Scientist: The site on this Clan AA aspartic protease from Cyanobacteriota mixes greasy side chains, polar groups and backbone, spread over several strands and a loop. How does an antibody cover the nonpolar parts without leaving buried polar groups unpaired?

The target sequence is: MIHGVVNLRREATLSLVVGNYSSGQREFINTVIDTGFDGFLSLPSEIITRLGLPWTISNPATLGDGSEVLFDFYTATVIWDGQYREVDIAASETEPLLGMAMLYGYRLQVDNVEGGIVEIKAL

The starting Fv, heavy and light chains, is: VH: QVQLVQSGAEVKKPGASVKVSCKASGYTFTKHHINWVRQAPGQGLEWMGWINPKNGTTDYAQKVQGRVTMTADTSTSTAYMDLRSLRSDDTAVYYCARLLLISNEGDEDVWGQGTTVTVSS VL: DIVMTQTPLSLSVTPGQPASISCKSSQSSWEIESNAVRYWYLQKPGQPPQLLIYELSKRASGVPDRFSGSGSGTDFTLKISRVEAEDVGIYYCMQEWFYLPTFGQGTKVEIK

A model of the two together, with the target as the first chain:
């Protein structure tokens, strides 16, 4: 079971450990859950560089507004639902976003009030 | 077969240093961290730190920070743990281990046989 | 600092009977609870520790299916459905997030 919180800006947020498998470097990353983003996770280049994440490929991804944009992708390891998981990271200069690929197979429940509970549970 | 073989037992006086070796075989040495875990007589397991043999990166437990150095020699596939300024409460069995902490291969958790370090005056 | 507390510290079991060992993390933060990875080890007399359970509930290679792991929040449990003589030893829980492990104090399991 994974938990997060609704912030003052009315965003569902989730803190996630993101790391570099090879180096063992890791960081807690506060993410905004974005159901309009079809990837796993997006990170700004500063975090990607700081963690030393390896480049994988350039591919299209769908933004929250429905547009498709070509992104550079990187590989990271996260802890998801008590397990290590290798995921693709889209490079984007927005705040870190958590997308529908990460949530696939899970129920997202949001108590949409300031400080409300975000709950993610396997189906 | 994956193996970690450690150096033999050591007897030291307070204030001395000890360097324990851990020779790896049966896998690509640079692909996995080596962790060091110690166990005082009649006590539980205490994580001391790890080294990444690929680039020499380390992370140490706070209790031993400043007294420990972990190194790796990729030409001999050997990791080392050097503990300085020994105290009587450093008396323990010291294990090196390849822990299954990130599971993206079918690899198993592998531990060395342990090295007894006795610190007595 | 995170402390891992095991209960019980000692357990004497009739052969063929079930056993259960609990582990609690001192940390109750949603960040840590959601991002913890949890493990169980067995250390038989005179041997180094061996992995039983990784990632909360996954059995390591060669571990019998009588061993199972479960948990949520700050708590996780190892269950042995039918204890056998070869299961004697000290069981350790371990919790970590990305290479920062913390072991519990251990639970000694003996046969009556």
């Amino acid at each position: 079971m994974i938990h997060g919180v609704v912030n003052l800006r009315r965003e569902a947020t989730l803190s996630l450990v993101v790391g570099n498998y090879s180096s063992g470097q890791r960081e807690f990353i506060n993410t905004v859950i974005d159901t309009g983003f079809d990837g796993f996770l997006s990170l700004p280049s500063e975090i990607i560089t700081r963690l030393g994440l390896p480049w994988t490929i350039s591919n299209p991804a769908t933004l929250g507004d429905g547009s498709e944009v070509l992104f550079d992708f990187y590989t990271a390891t996260v802890i998801w639902d008590g397990q290590y998981r290798e995921v693709d990271i889209a490079a984007s200069e927005t705040e870190p976003l958590l997308g529908m690929a990460m949530l696939y197979g899970y129920r997202l429940q949001v108590d949409n009030v300031e400080g409300g509970i975000v709950e993610i549970k396997a189906l | 077969q994956v193996q970690l073989v450690q150096s033999g037992a050591e007897v030291k006086k307070p204030g001395a240093s000890v360097k324990v070796s851990c020779k790896a075989s049966g896998y690509t040495f640079t692909k996995h961290h080596i962790n060091w875990v110690r166990q005082a007589p009649g006590q539980g397991l205490e994580w001391m730190g790890w080294i990444n043999p690929k680039n020499g990166t380390t992370d140490y437990a706070q209790k031993v920070q400043g007294r420990v150095t972990m190194t790796a020699d990729t030409s001999t596939s050997t990791a080392y743990m050097d503990l300085r300024s020994l105290r009587s409460d450093d008396t323990a069995v010291y294990y090196c281990a390849r822990l299954l902490l990130i599971s993206n291969e079918g690899d198993e958790d592998v531990w060395g046989q342990g090295t007894t370090v006795t610190v007595s005056s | 600092d995170i402390v891992m507390t095991q209960t019980p510290l000692s357990l004497s079991v009739t052969p063929g009977q079930p056993a259960s060992i609990s582990c609690k993390s001192s940390q109750s933060s949603w960040e840590i609870e959601s991002n913890a990875v949890r493990y169980w080890y067995l250390q038989k007399p005179g041997q180094p520790p061996q992995l039983l359970i990784y990632e909360l509930s996954k059995r390591a290679s060669g571990v019998p299916d009588r061993f199972s792991g479960s948990g949520s929040g700050t708590d996780f449990t190892l269950k042995i459905s039918r204890v056998e003589a070869e299961d004697v030893g000290i069981y350790y829980c371990m919790q970590e997030w990305f290479y920062l492990p913390t072991f519990g104090q251990g639970t000694k399991v003996e046969i009556k």

Colleague: Comparing variants offers clues. All the structures and outcomes here are computed predictions, not laboratory measurements. Numbering runs sequentially along each chain, and antibody residues are marked heavy or light.

Scientist: The first trial pairs light A36→L with light Y99→R. What happens?

Colleague: It is predicted to impair binding severely, so the start remains the parent sequence. Light Y99, in CDR-L3, hydrogen-bonds to the backbone of target Y21 and rests on G24, while light A36 grazes target I79 and G82. The variant cannot be placed reliably, so its contacts are unknown.

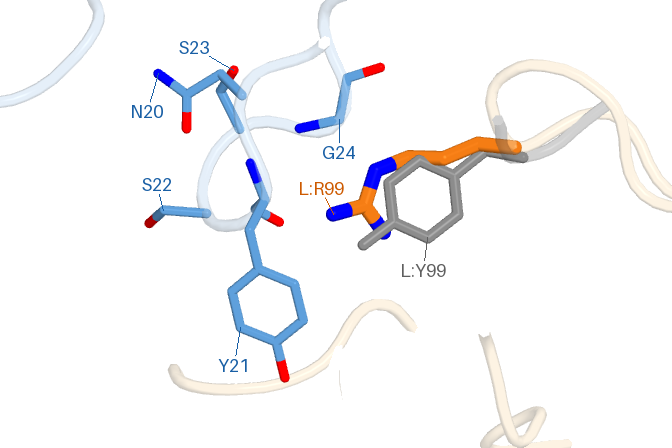
Light Y99→R is overlaid on the parent pose near target N20 to G24, with the old side chain gray, the new one orange and the target blue. Throughout, dashed lines are the polar contacts of just the one model drawn; the discussion ignores those that don't recur across predictions.

Scientist: What about heavy N104→D with light F98→W?

Colleague: That pair is predicted to be damaging and is dropped. Heavy 104 makes no lasting contact either way. Light F98 lies among target V17, G19, R26, T77 and Y84. Tryptophan reaches target V18 and I79 but gives up N20, G24 and the hydrogen bond to Y84, and light Y99 loses its bond to target Y21. The larger ring may displace CDR-L3.

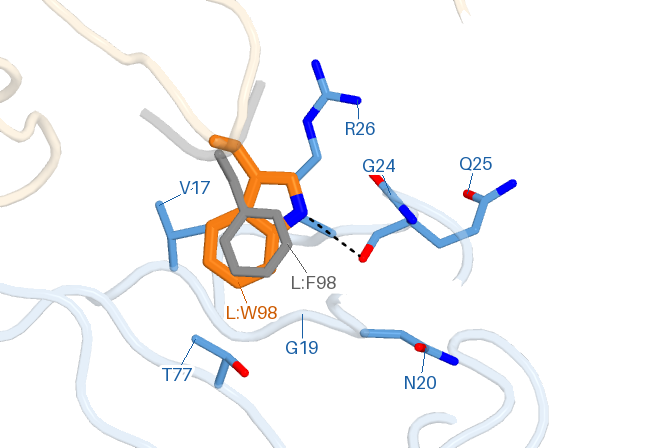
Light F98→W is shown with target V17, G19, N20, G24, R26 and T77.

Scientist: And light E31→K with light S34→K, both in CDR-L1?

Colleague: These are predicted to impair binding, and neither is kept. Light E31 hydrogen-bonds to target S15, and light S34 to the backbone of target H3. Light K31 instead leans on target F28, light K34 finds no stable partner, and light N35 loses its bond to the target V17 backbone. Long, positive side chains seem a poor match for these strands.

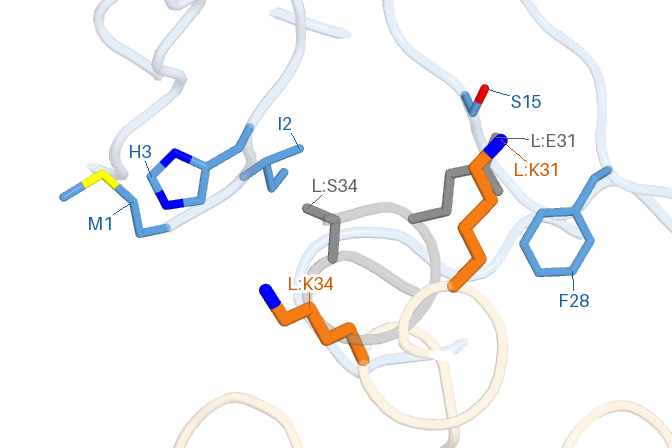
Light E31→K and S34→K appear beside target I2, H3, S15 and F28.

Scientist: How does heavy D59→K fare with light E55→N?

Colleague: It is predicted to be very damaging, so the parent sequence stands. Heavy D59, in CDR-H2, forms a salt bridge with target R26, which a positively charged lysine cannot replace. Light N55 still touches target Q83 but lacks the glutamate's bond to the Y84 backbone. Light Y99 also lets go of target Y21 and G24, and added CDR-L1 packing apparently cannot compensate.

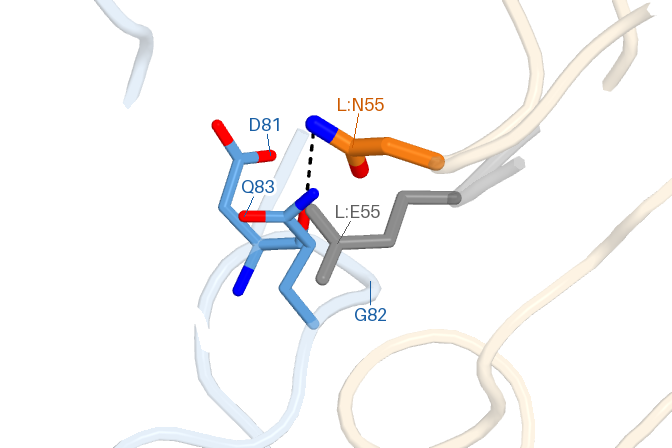
Light E55→N is shown near target D81, G82 and Q83, with the parent overlaid on the variant's pose.

Scientist: What follows from heavy H33→N and light Y99→S?

Colleague: Binding is predicted to be greatly impaired, and both are discarded. Heavy H33 only brushes target S22 to G24, the loop that light Y99 holds. No trustworthy arrangement emerges for the variant. Losing the aromatic ring is a plausible cause, though the heavy edit may contribute.

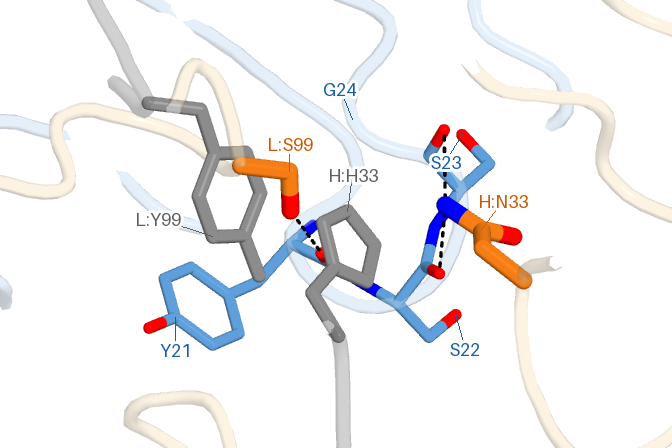
Light Y99→S and heavy H33→N are drawn with target Y21 to G24.

Scientist: Next is light Y39→L with light E55→S.

Colleague: Those are predicted to be tolerated, with no real gain, so the parent sequence is unchanged. Light 39 loses a faint contact with target Y84. Light S55, in CDR-L2, stays against target Q83 and bonds to the backbone of G82 instead of Y84, perhaps an even exchange.

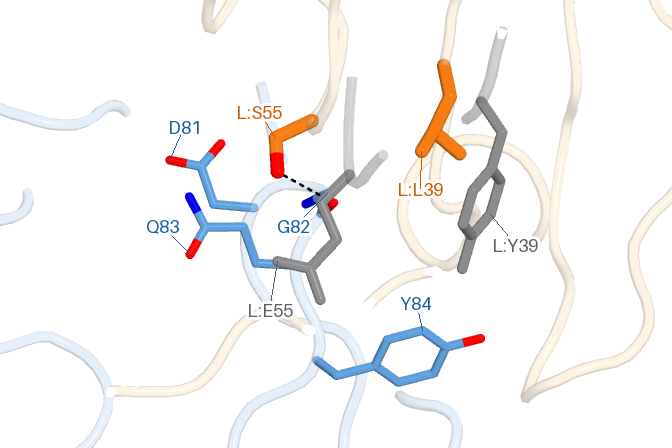
Light E55→S and Y39→L appear with target D81 to Y84.

Scientist: What do heavy N55→Y and heavy D59→Y do?

Colleague: They are predicted to be damaging and are left behind. Neither tyrosine settles against the target, so a slight touch on target S23 and the salt bridge to R26 both disappear. Together with the lysine trial, this suggests that the negative charge at heavy 59 matters.

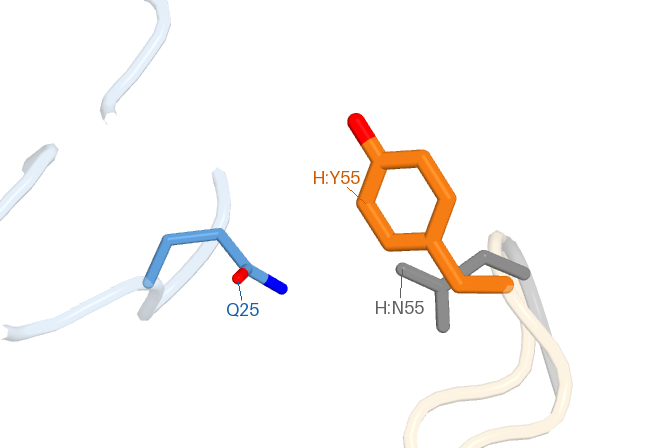
Heavy N55→Y is shown near target Q25, with the parent overlaid on the variant's pose.

Scientist: And light N35→Q with light E55→K?

Colleague: This trial is predicted to impair binding sharply, so nothing carries over. Light N35 bonds to the backbone of target S15 and V17. The longer glutamine keeps the S15 bond but loses the V17 bond and the contact with F28. Light K55 no longer bonds to target Y84, and light V37 leaves target I79. Either edit could be responsible.

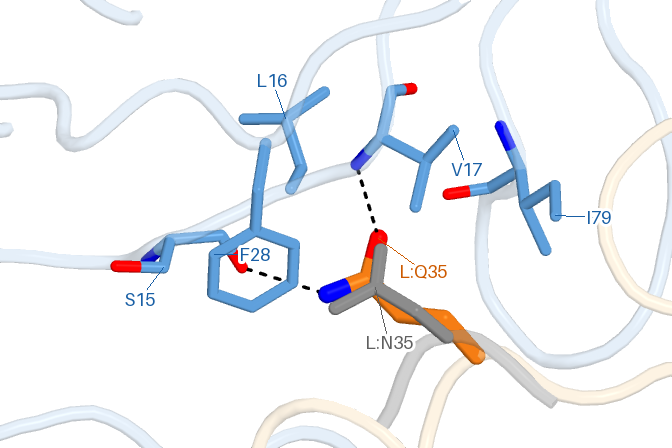
Light N35→Q is drawn among target S15, L16, V17, F28 and I79.

Scientist: What about light E96→D with light W97→I?

Colleague: The pair is predicted to improve binding, and both enter the parent sequence. The shorter acid keeps the hydrogen bond to target Y84, though it stops pressing against that residue. Light 97 moves from target V17 to F28, and light V37 gains target G82. Smaller side chains may let CDR-L3 sit more comfortably, but neither edit is tested alone.

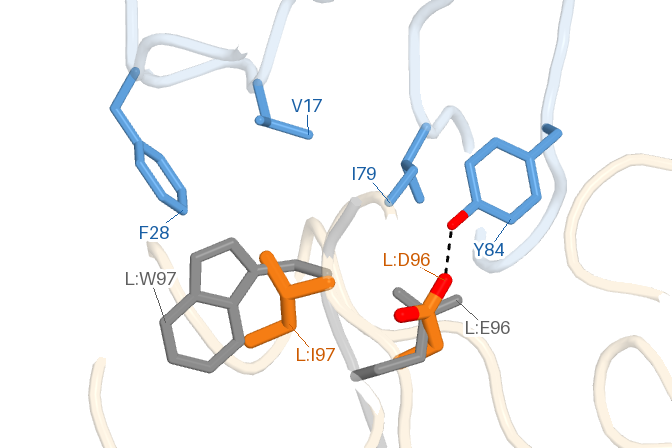
Light W97→I and E96→D are shown with target V17, F28, I79 and Y84.

Scientist: How do heavy L101→Y and light Y39→I compare with that?

Colleague: They are predicted to be damaging and are not adopted. Heavy L101 hardly reaches target Y84, whereas tyrosine lies against Y21 and Y84, and heavy H33 also engages target Y21. However, heavy I102 loses target Y21, light I97 loses target F28, light V37 loses target G82, and light I39 has no stable contact. The new packing seems to come at its neighbours' expense.

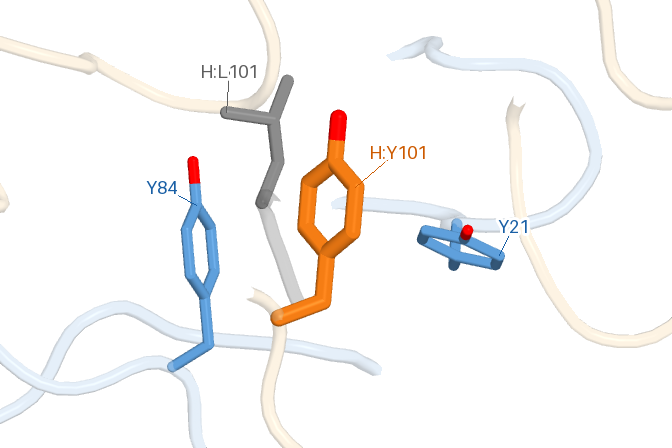
Heavy L101→Y appears with target Y21 and Y84.

Scientist: Then heavy T57→A with light S34→N?

Colleague: That combination is predicted to be advantageous and becomes the parent sequence. Heavy 57 gives up a marginal contact with target S23. Light N34, like the serine, sits against target I2 and bonds to the backbone of H3. Such similar contacts do not explain the gain.

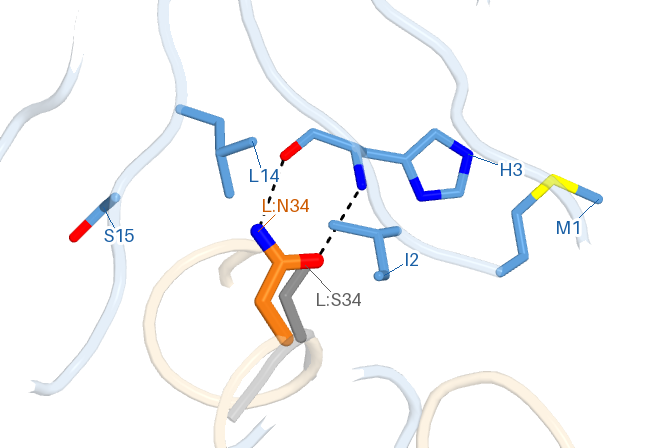
Light S34→N is shown beside target M1, I2, H3, L14 and S15.

Scientist: What happens with light D96→N and light I97→V?

Colleague: Binding is predicted to be impaired, so light D96 and I97 stay. The amide still bonds to target Y84, and light 97 only skims the target before and after in this comparison. Elsewhere, light W30 loses target G4, light E55 loses its bond to target Y84, and heavy-chain hydrogen bonds rearrange. Removing a charge and a little bulk may shift the overall fit.

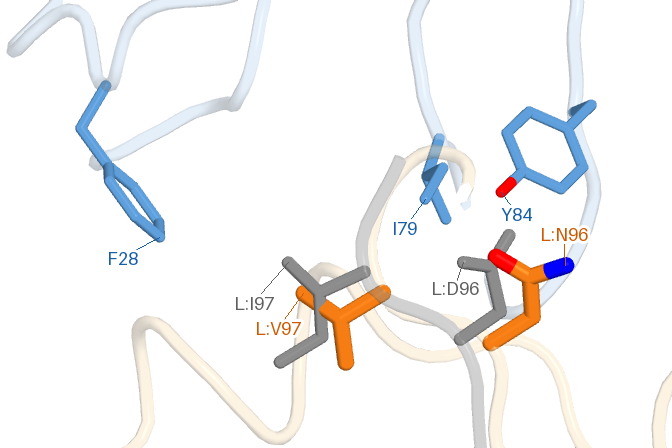
Light I97→V and D96→N are drawn with target F28, I79 and Y84.

Scientist: And light N35→F with light E55→M?

Colleague: These are predicted to be neutral, and the parent sequence is retained. Both positions lose their hydrogen bonds to the target backbone, but phenylalanine covers target S15, L16 and F28, and methionine stays on Q83. New bonds from light E33 to target H3 and from light N34 to target S15 may offset these and other losses. The original bonds therefore look replaceable.

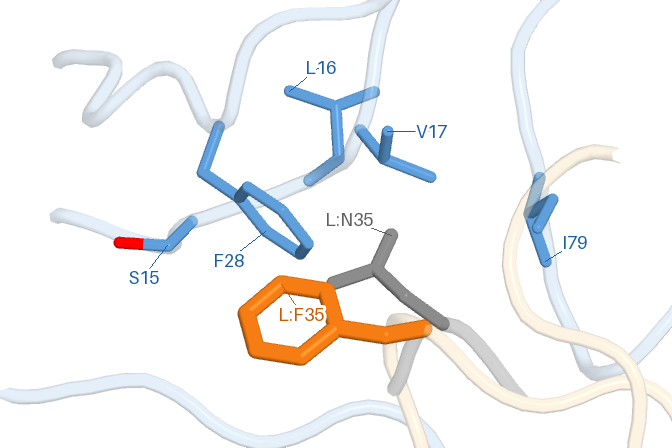
Light N35→F appears among target S15, L16, V17, F28 and I79.

Scientist: How about heavy I102→R with light F98→L?

Colleague: They are predicted to improve binding, and both join the parent sequence. Heavy R102, in CDR-H3, keeps target Y21 but releases Y84. Light L98 still nestles among target V17, R26, T77, I79 and Y84, adding V18 while giving up G19, N20 and the hydrogen bond to Y84. Heavy H33 switches from target S22 to bonding and packing with Y21. Leucine may suit this patch better than a bulky ring, though the credit cannot be divided between the edits.

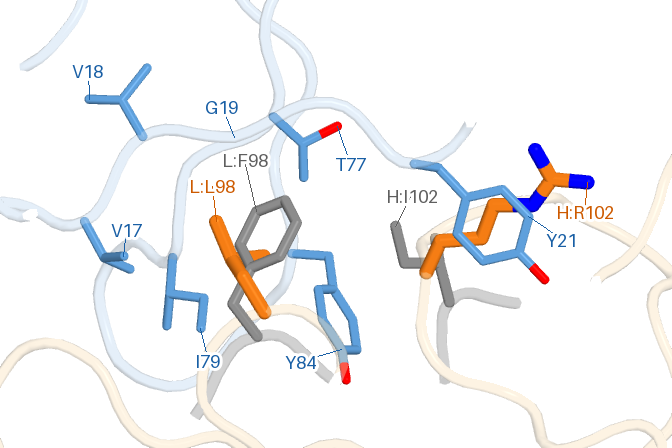
Light F98→L and heavy I102→R are shown with target V17, V18, Y21, T77, I79 and Y84.

Scientist: What do heavy R102→V and light Y99→W give?

Colleague: The edits are predicted to be tolerated without benefit, so they are not carried forward. Valine touches target Y21 as arginine does, hinting that the charge is dispensable. Tryptophan loses the bond to the target Y21 backbone but still covers N20, Y21 and G24, and extends to G19 and T77. An aromatic face may matter more here than that bond.

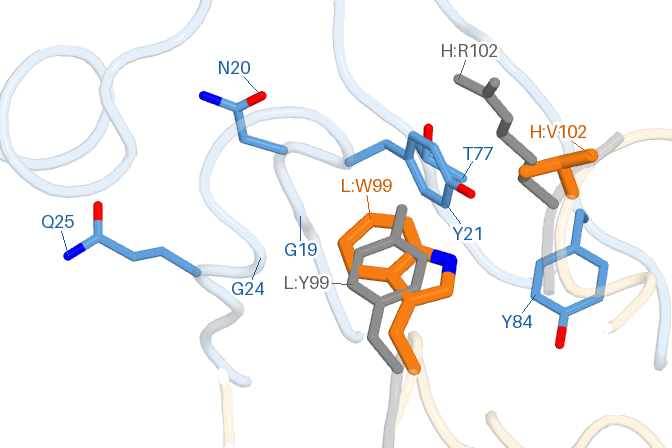
Light Y99→W and heavy R102→V appear with target G19, N20, Y21, G24, T77 and Y84.

Scientist: Which design ranks highest overall?

Colleague: The one carrying heavy T57→A and I102→R with light S34→N, E96→D, W97→I and F98→L. Together these are predicted to improve binding greatly over the start.

Its sequence is: VH: QVQLVQSGAEVKKPGASVKVSCKASGYTFTKHHINWVRQAPGQGLEWMGWINPKNGATDYAQKVQGRVTMTADTSTSTAYMDLRSLRSDDTAVYYCARLLLRSNEGDEDVWGQGTTVTVSS VL: DIVMTQTPLSLSVTPGQPASISCKSSQSSWEIENNAVRYWYLQKPGQPPQLLIYELSKRASGVPDRFSGSGSGTDFTLKISRVEAEDVGIYYCMQDILYLPTFGQGTKVEIK

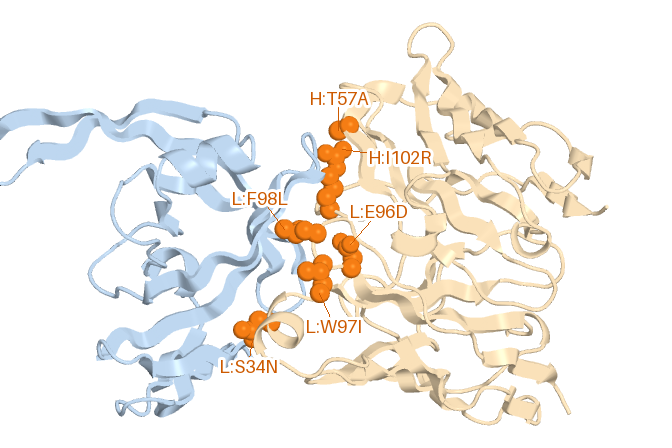
The whole final complex shows the target in pale blue and the antibody in pale orange, with side chains that differ from the start as orange spheres.

Scientist: So what does this target want from a binder?

Colleague: Because the edits come in pairs, preferences at single positions are inferences. The predictions favor an interface centred on CDR-L3: a short acid at light 96 for target Y84, medium aliphatic side chains at light 97 and 98 for the patch around target V17, F28 and I79, and an aromatic at light 99 against the target Y21 loop. Around that, they favor an acid at heavy 59 facing target R26, heavy H33 and heavy 102 against target Y21, and a small, neutral polar residue at light 34 beside the target H3 backbone.

Light 35 and light 55 appear more flexible, accepting some polar and some nonpolar side chains. The predictions argue against losing the acid at heavy 59 or the ring at light 99, enlarging light 98, or placing lysine at light 31, 34 or 55.